# Minibinder changes against a GyrI-like protein

The target is a GyrI-like small molecule binding domain-containing protein from Alphaproteobacteria; the sequence may cover just one domain.

Target sequence: MQDTPEETLHDKETLHDKVARVVGTTRYPFPGQTDWHADYVTHINAGTPKRGIPAPWGMHYSDICVVDGTDRVREVGEVELEPGPDCVAHWSIASEAADDDTDSGERHFFVYVPAGMEAATKTLLDEAGISYAGVRGFREVDGAIEVVPFVTTGETKDHQVTRAA

Starting 84-residue minibinder: MTIKIKIDVEDDPEVRRLLSRGANYLLEQYLEMPPGIELTKPINVPKAIFTIRFKGDEAIISRSKKNPDGSLEPEKELEKYNIR

The target's site combines a helical stretch (Lys18, Arg21, Val22, Thr25, Thr26), a loop carrying Tyr28, Phe30 and Gln33, and a patch around Ala144. The binder meets it with its first helix, its first strand and the loop between them.

All structures and binding effects here are computed, not measured. Each mutant is compared with the parent sequence, the best design up to that point.

## Y25M, P42W, N44H

Summary for this mutant: a large predicted setback. In the parent sequence, helix residue Tyr25 lies against target Thr25, Phe30 and Pro31. On the binder's strand, Pro42 grazes the target and the Asn44 backbone hydrogen-bonds to target Asp35. The mutant cannot be placed reliably, so no single change can be blamed.

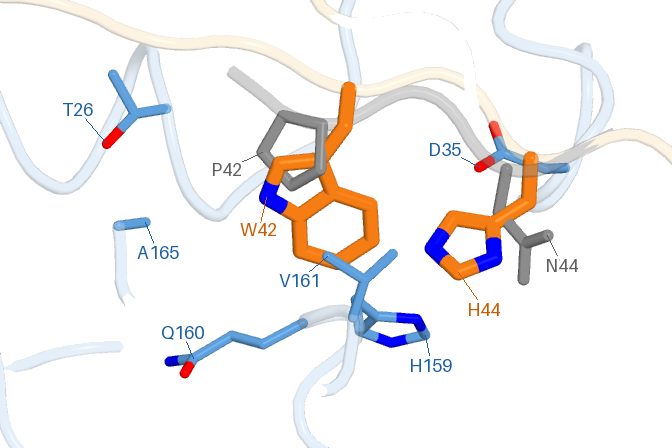
P42W and N44H overlaid on the parent pose near target Thr26, Asp35 and Val161, with old side chains gray, new ones orange and target residues blue. In every panel, a dashed line is a polar contact in that particular model; the description keeps to bonds found in a majority of the models.

## L18R, Q29L, E38K, L39M

The predicted outcome for engagement of the target is a large loss. Binder Leu18 originally touches target Phe30 and Gln33, while binder Gln29, Glu38 and Leu39 meet target Thr25, Ala144 and Val22/Thr26, respectively. A charge in place of Leu18 may suit the aromatic surface poorly, but no dependable complex emerges to check this.

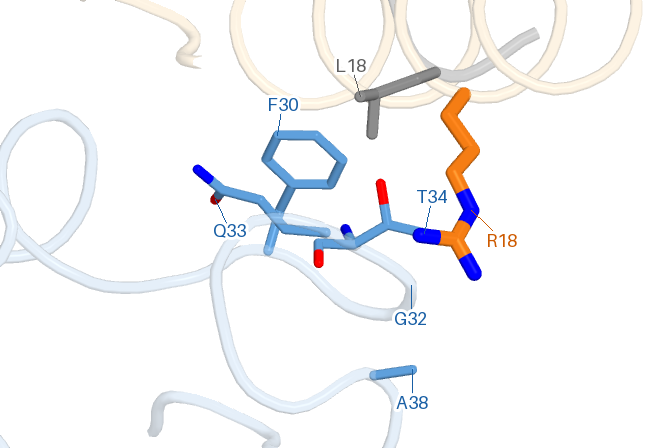
L18R overlaid on the parent pose near target Phe30 and Gln33.

## G36H, E38V, I49W

From what the model says, these changes likely diminish binding greatly. In the parent's loop, Gly36 skims target Asp142 to Ala144 and Glu38 rests on target Ala144; Ile49, on the binder's second strand, makes no lasting contact. The mutant's placement is uncertain, leaving the cause open.

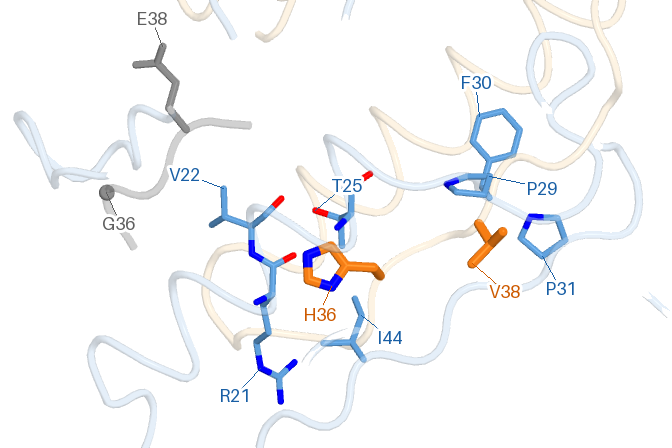
G36H and E38V overlaid on the parent pose, with target Arg21, Val22, Thr25 and Phe30.

## R21M, P42T, E75D

With these changes, the binder is expected to bind about as tightly. Methionine at helix position 21 keeps arginine's contact with target Phe30 and adds Gly32, suggesting that either long side chain can cover the ring. Binder Thr42 remains marginal, and Asp75 has no steady contact. Binder Leu18 gains target Asp35, while binder Lys41 loses its bond to the target Thr25 backbone. The starting design remains the parent sequence.

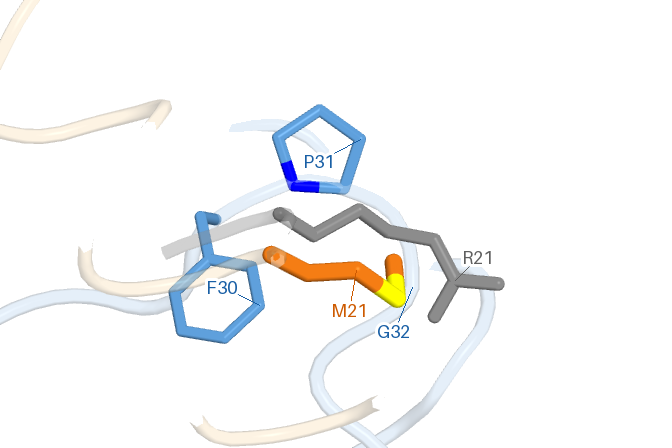
R21M beside target Phe30, Pro31 and Gly32.

## Y25W, E38K, P42R

Summary for this mutant: a predicted improvement. Binder Trp25 keeps target Thr25 and Phe30 but drops Pro31. Where binder Glu38 only touched target Ala144, Lys38 lies along Asp142 to Ala144, hydrogen-bonding to the Asp142 backbone and pairing its own backbone with that of Gly143. A positive charge plausibly suits this acidic spot better.

Binder Arg42 reaches target Val161, and binder Leu26 gains target Thr25. The credit cannot be divided, and all three changes carry forward.

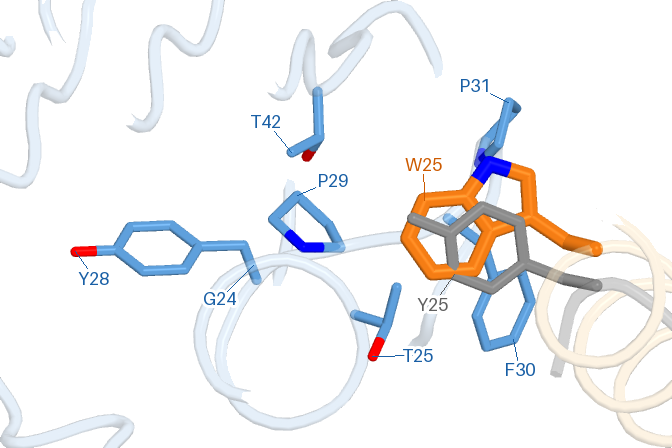
Y25W among target Thr25, Phe30, Pro31 and Thr42.

## M1G, V15I, Q29N, M33L

The computed outcome for target engagement is a large loss. Binder Met1 and Val15 have no steady target contact, whereas Gln29 touches target Thr25 and loop residue Met33 touches target Arg21. With no trustworthy structure for the mutant, the contacts do not explain the result.

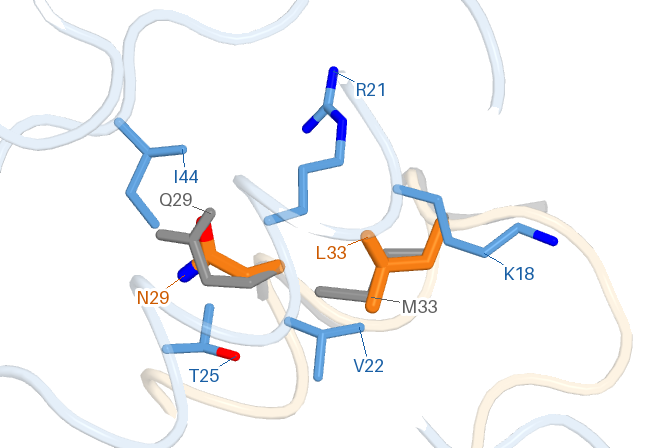
M33L and Q29N overlaid on the parent pose near target Lys18, Arg21, Val22 and Thr25.

## K41N

According to the model, K41N likely weakens binding severely. From the binder's strand, Lys41 hydrogen-bonds to target Gln33 and the backbone of Thr25 and Tyr28, while lying against Thr26 and Phe30. Asparagine is probably too short to reach these partners, and it lacks the positive charge that backbone carbonyls favor. This change alone leaves no well-defined binding mode.

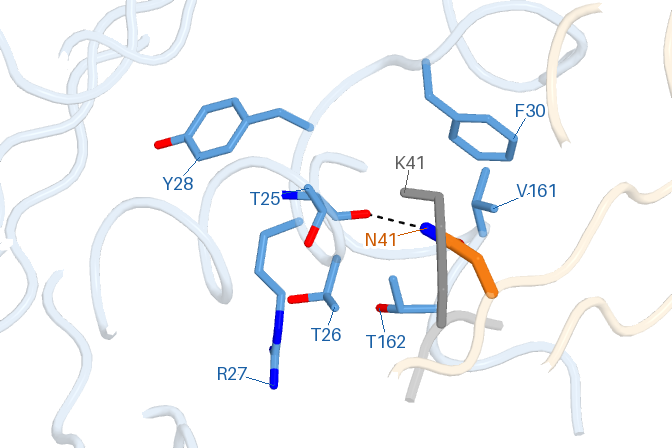
K41N beside target Thr25, Thr26, Tyr28 and Phe30.

## G22V, G36Y, I37E, V45S

With these changes, the binder is expected to bind far less tightly. Binder Gly22, Gly36 and Val45 only brush target Phe30, Gly143 and Thr34, respectively, while loop residue Ile37 leans on target Lys18. Larger residues may not fit at the glycines, though the mutant's position is too uncertain to tell.

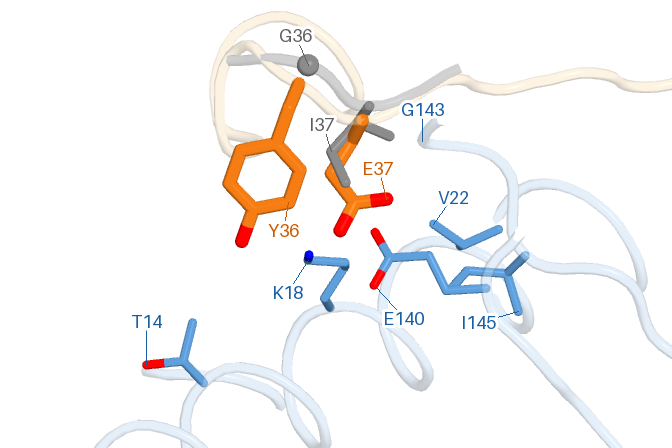
I37E and G36Y overlaid on the parent pose near target Lys18, Val22 and Gly143.

## G36L

Summary for G36L: a predicted setback. Leucine in this binder loop only skims target Gly143, as glycine did. Binder Asn44 gains a hydrogen bond to target Asp35, but binder Arg42 loses target Val161. The extra bulk adds no packing and may restrict a loop shape that glycine allows.

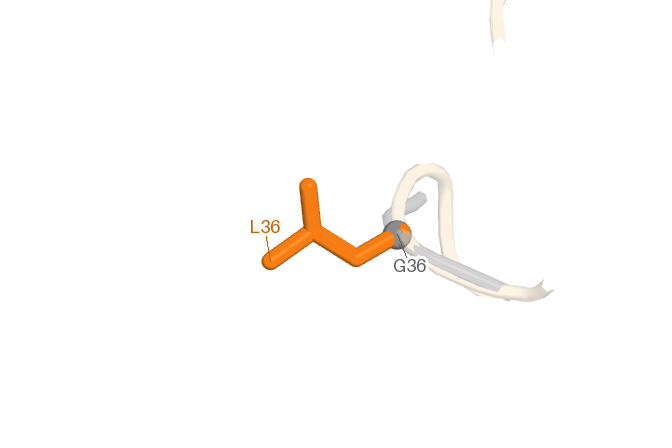
G36L, with no target residue near enough to draw.

## Q29N

The modelled outcome of Q29N for target engagement is an improvement. The shorter amide still touches target Thr25. One helical turn away, binder Trp25 gains a hydrogen bond to the target Thr25 backbone and reaches target Thr42 and Ile44, so asparagine may leave the indole more room to settle. Q29N joins the parent sequence, despite having appeared earlier in an unfavorable combination.

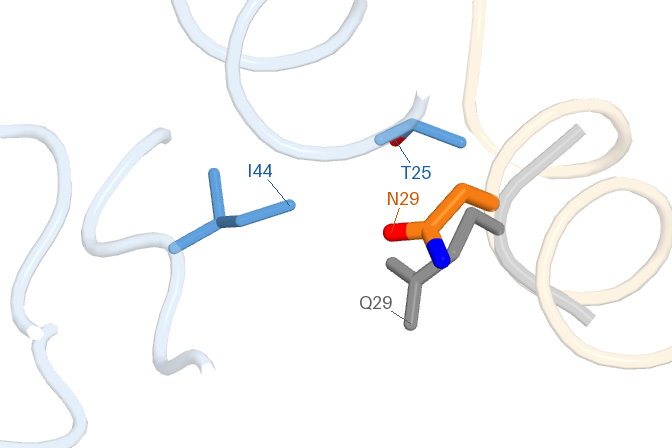
Q29N beside target Thr25 and Ile44.

## N29L

From what the model says, N29L likely diminishes binding sharply. Binder Asn29 sits against target Thr25, whereas the leucine mutant finds no reliable placement. The two residues are similar in size, which suggests that the amide's polarity or flat shape matters.

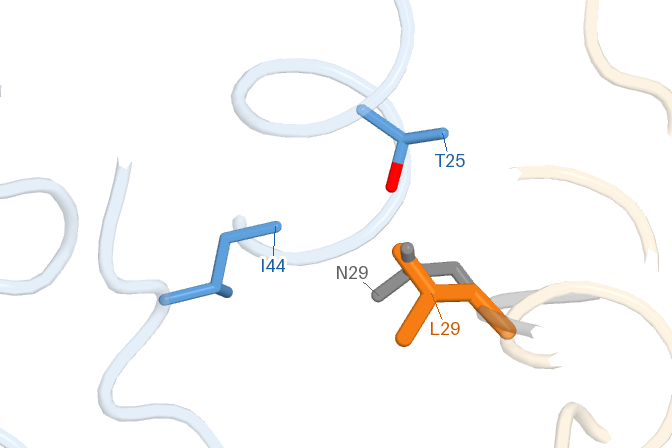
N29L overlaid on the parent pose beside target Thr25 and Ile44.

## L18V, M33F, L39F

With these changes, much weaker binding is expected. Shortening binder Leu18 gives up target Phe30, Gln33 and Thr34 for a faint touch on Gly32. Binder Phe33 keeps target Arg21 but loses Val22, and binder Phe39 adds target Thr25 to Val22 and Thr26. The binder shifts, and its Leu26 leaves target Thr25. The rings may be too bulky against the target helix, although the loss at position 18 could matter as much.

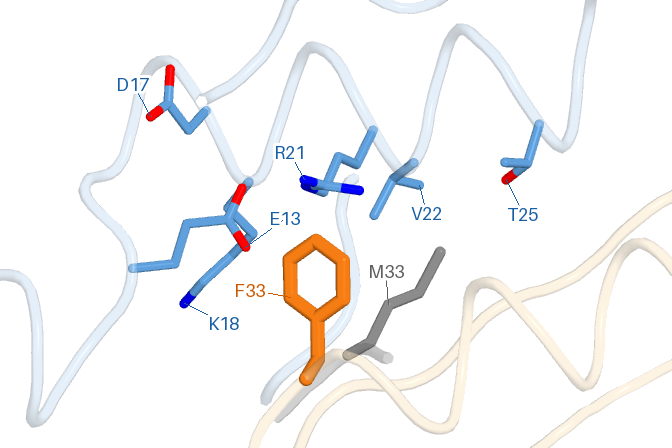
M33F near target Lys18, Arg21, Val22 and Thr25.

## L26I, E32Y, K41W

Summary for this mutant: a large computed setback. In the parent's helix, Leu26 touches target Thr25 and Glu32 forms a salt bridge with target Arg21. Binder Lys41 bonds to the backbone of target Thr25, Thr26 and Tyr28, which tryptophan is unlikely to reproduce. That fits K41N, but the complex is unresolved and the other changes may contribute.

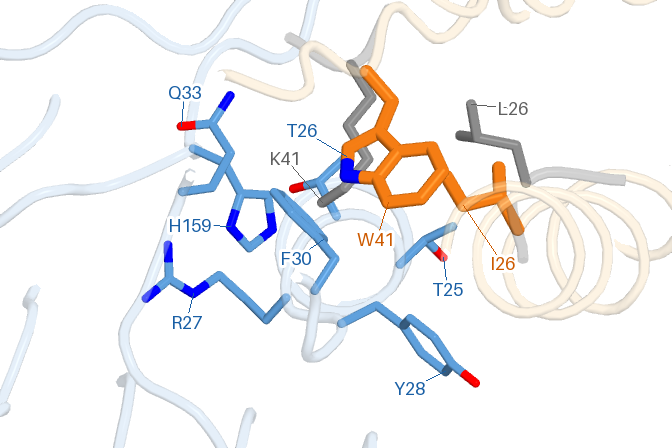
K41W and L26I near target Thr25, Thr26, Tyr28 and Phe30.

## L18F, N29F, E32M, I37M

For engagement of the target, the predicted outcome is a heavy loss. These changes remove the binder's amide beside target Thr25 and its charge partner for target Arg21, and reshape the side chains facing target Phe30 and Lys18. No convincing arrangement results. A nonpolar residue at 29 echoes N29L, though its effect is not isolated here.

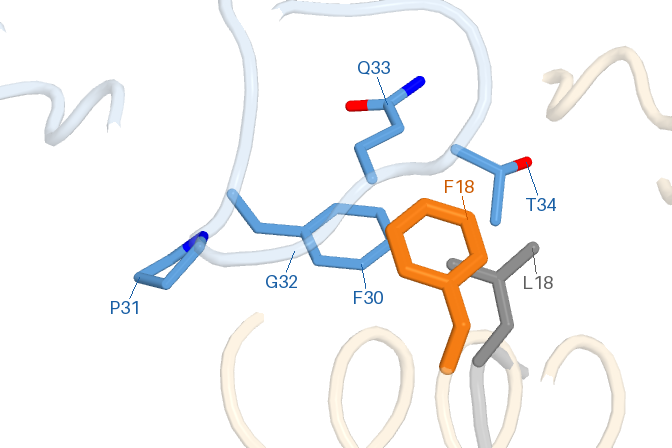
L18F overlaid on the parent pose near target Phe30, Gln33 and Thr34.

## K38L, L39H, R42K, V45Y

The model indicates that these changes likely reduce binding greatly. Binder Lys38 has a salt bridge to target Asp142 in the parent sequence, which leucine cannot form. Histidine brings polarity where binder Leu39 covers target Val22 and Thr26, while binder Arg42 and Val45 make little or no contact. Positions 38 and 39 are plausible causes, but the mutant cannot be positioned with confidence.

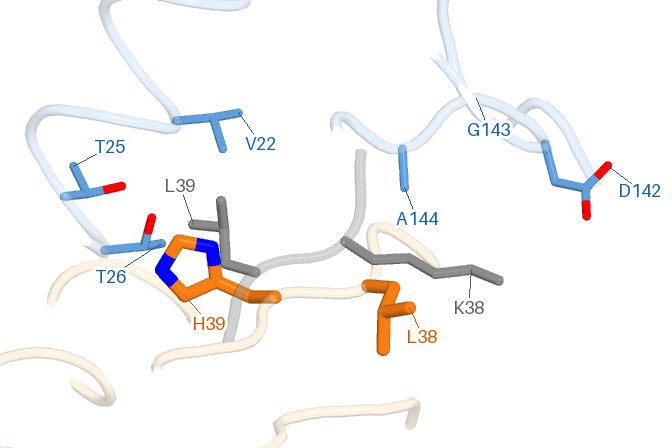
K38L and L39H near target Val22, Thr26, Asp142 and Ala144.

## L26M, M33L, V45T, I60T

With these changes, the binder is expected to bind more tightly. Binder Met26 keeps target Thr25, and binder Leu33 adds target Lys18 to Arg21 and Val22, perhaps fitting their hydrocarbon portions better. Strand positions 45 and 60 have no steady contact before or after.

Binder Asn29 now touches and hydrogen-bonds to target Arg21, which loses its salt bridge with binder Glu32. The binder's own Arg21 gains a bond to the target Pro31 backbone. All four changes carry forward, with their separate effects unknown.

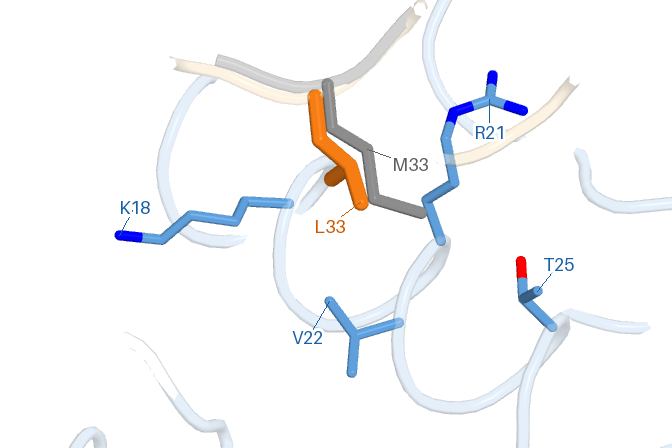
M33L beside target Lys18, Arg21, Val22 and Thr25.

## W25Y, N29Q, L33M, K38E

Summary for these reversions to starting residues: a large predicted setback. Binder Tyr25 regains target Pro31 but loses Thr42, Ile44 and the Thr25 backbone bond. Binder Gln29 loses target Arg21, binder Met33 loses target Lys18 and Val22, and binder Glu38 retains only target Ala144. The four positions appear important as a group, and the parent sequence stands.

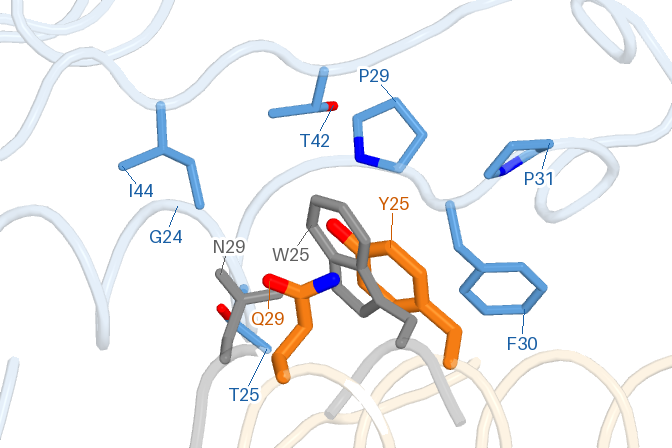
W25Y and N29Q near target Thr25, Phe30, Thr42 and Ile44.

## Y25W, L26M, Q29N, M33L, E38K, P42R, V45T, I60T

The best design carries these eight changes. It is predicted to bind far better than the start, with a confidently modelled interface.

Final sequence: MTIKIKIDVEDDPEVRRLLSRGANWMLENYLELPPGIKLTKRINTPKAIFTIRFKGDEATISRSKKNPDGSLEPEKELEKYNIR

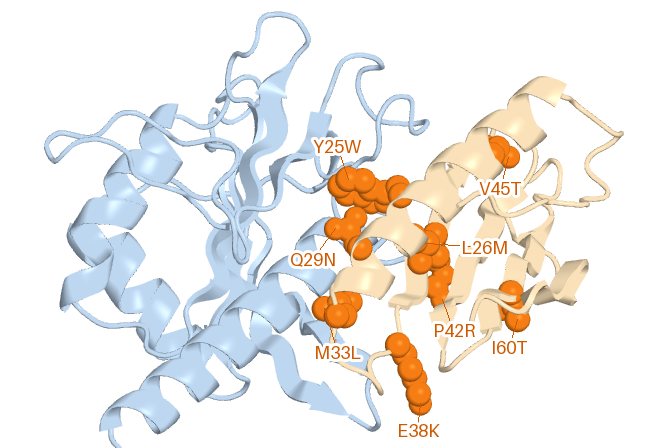
The final complex, with the target pale blue, the binder pale orange and side chains that differ from the start as orange spheres.

## What the predictions favor

Single changes give the clearest guidance. The predictions favor a long, positive lysine at binder position 41 to bond with the target backbone around Thr25 to Tyr28, a short polar asparagine at 29 beside target Arg21 and Thr25, and glycine over leucine at 36.

Combined changes suggest tryptophan at binder position 25 to span target Thr25, Phe30, Thr42 and Ile44, and lysine at 38 facing target Asp142. Aliphatic side chains complete the interface: binder Leu33, Ile37 and Leu39 along the target helix, and binder Leu18 and Ile43 on target Phe30.

The predictions disfavor replacing binder Lys41, making position 29 nonpolar and adding bulk at 36. Less certainly, they also argue against glutamate at 38 and aromatic rings at 18, 33 or 39.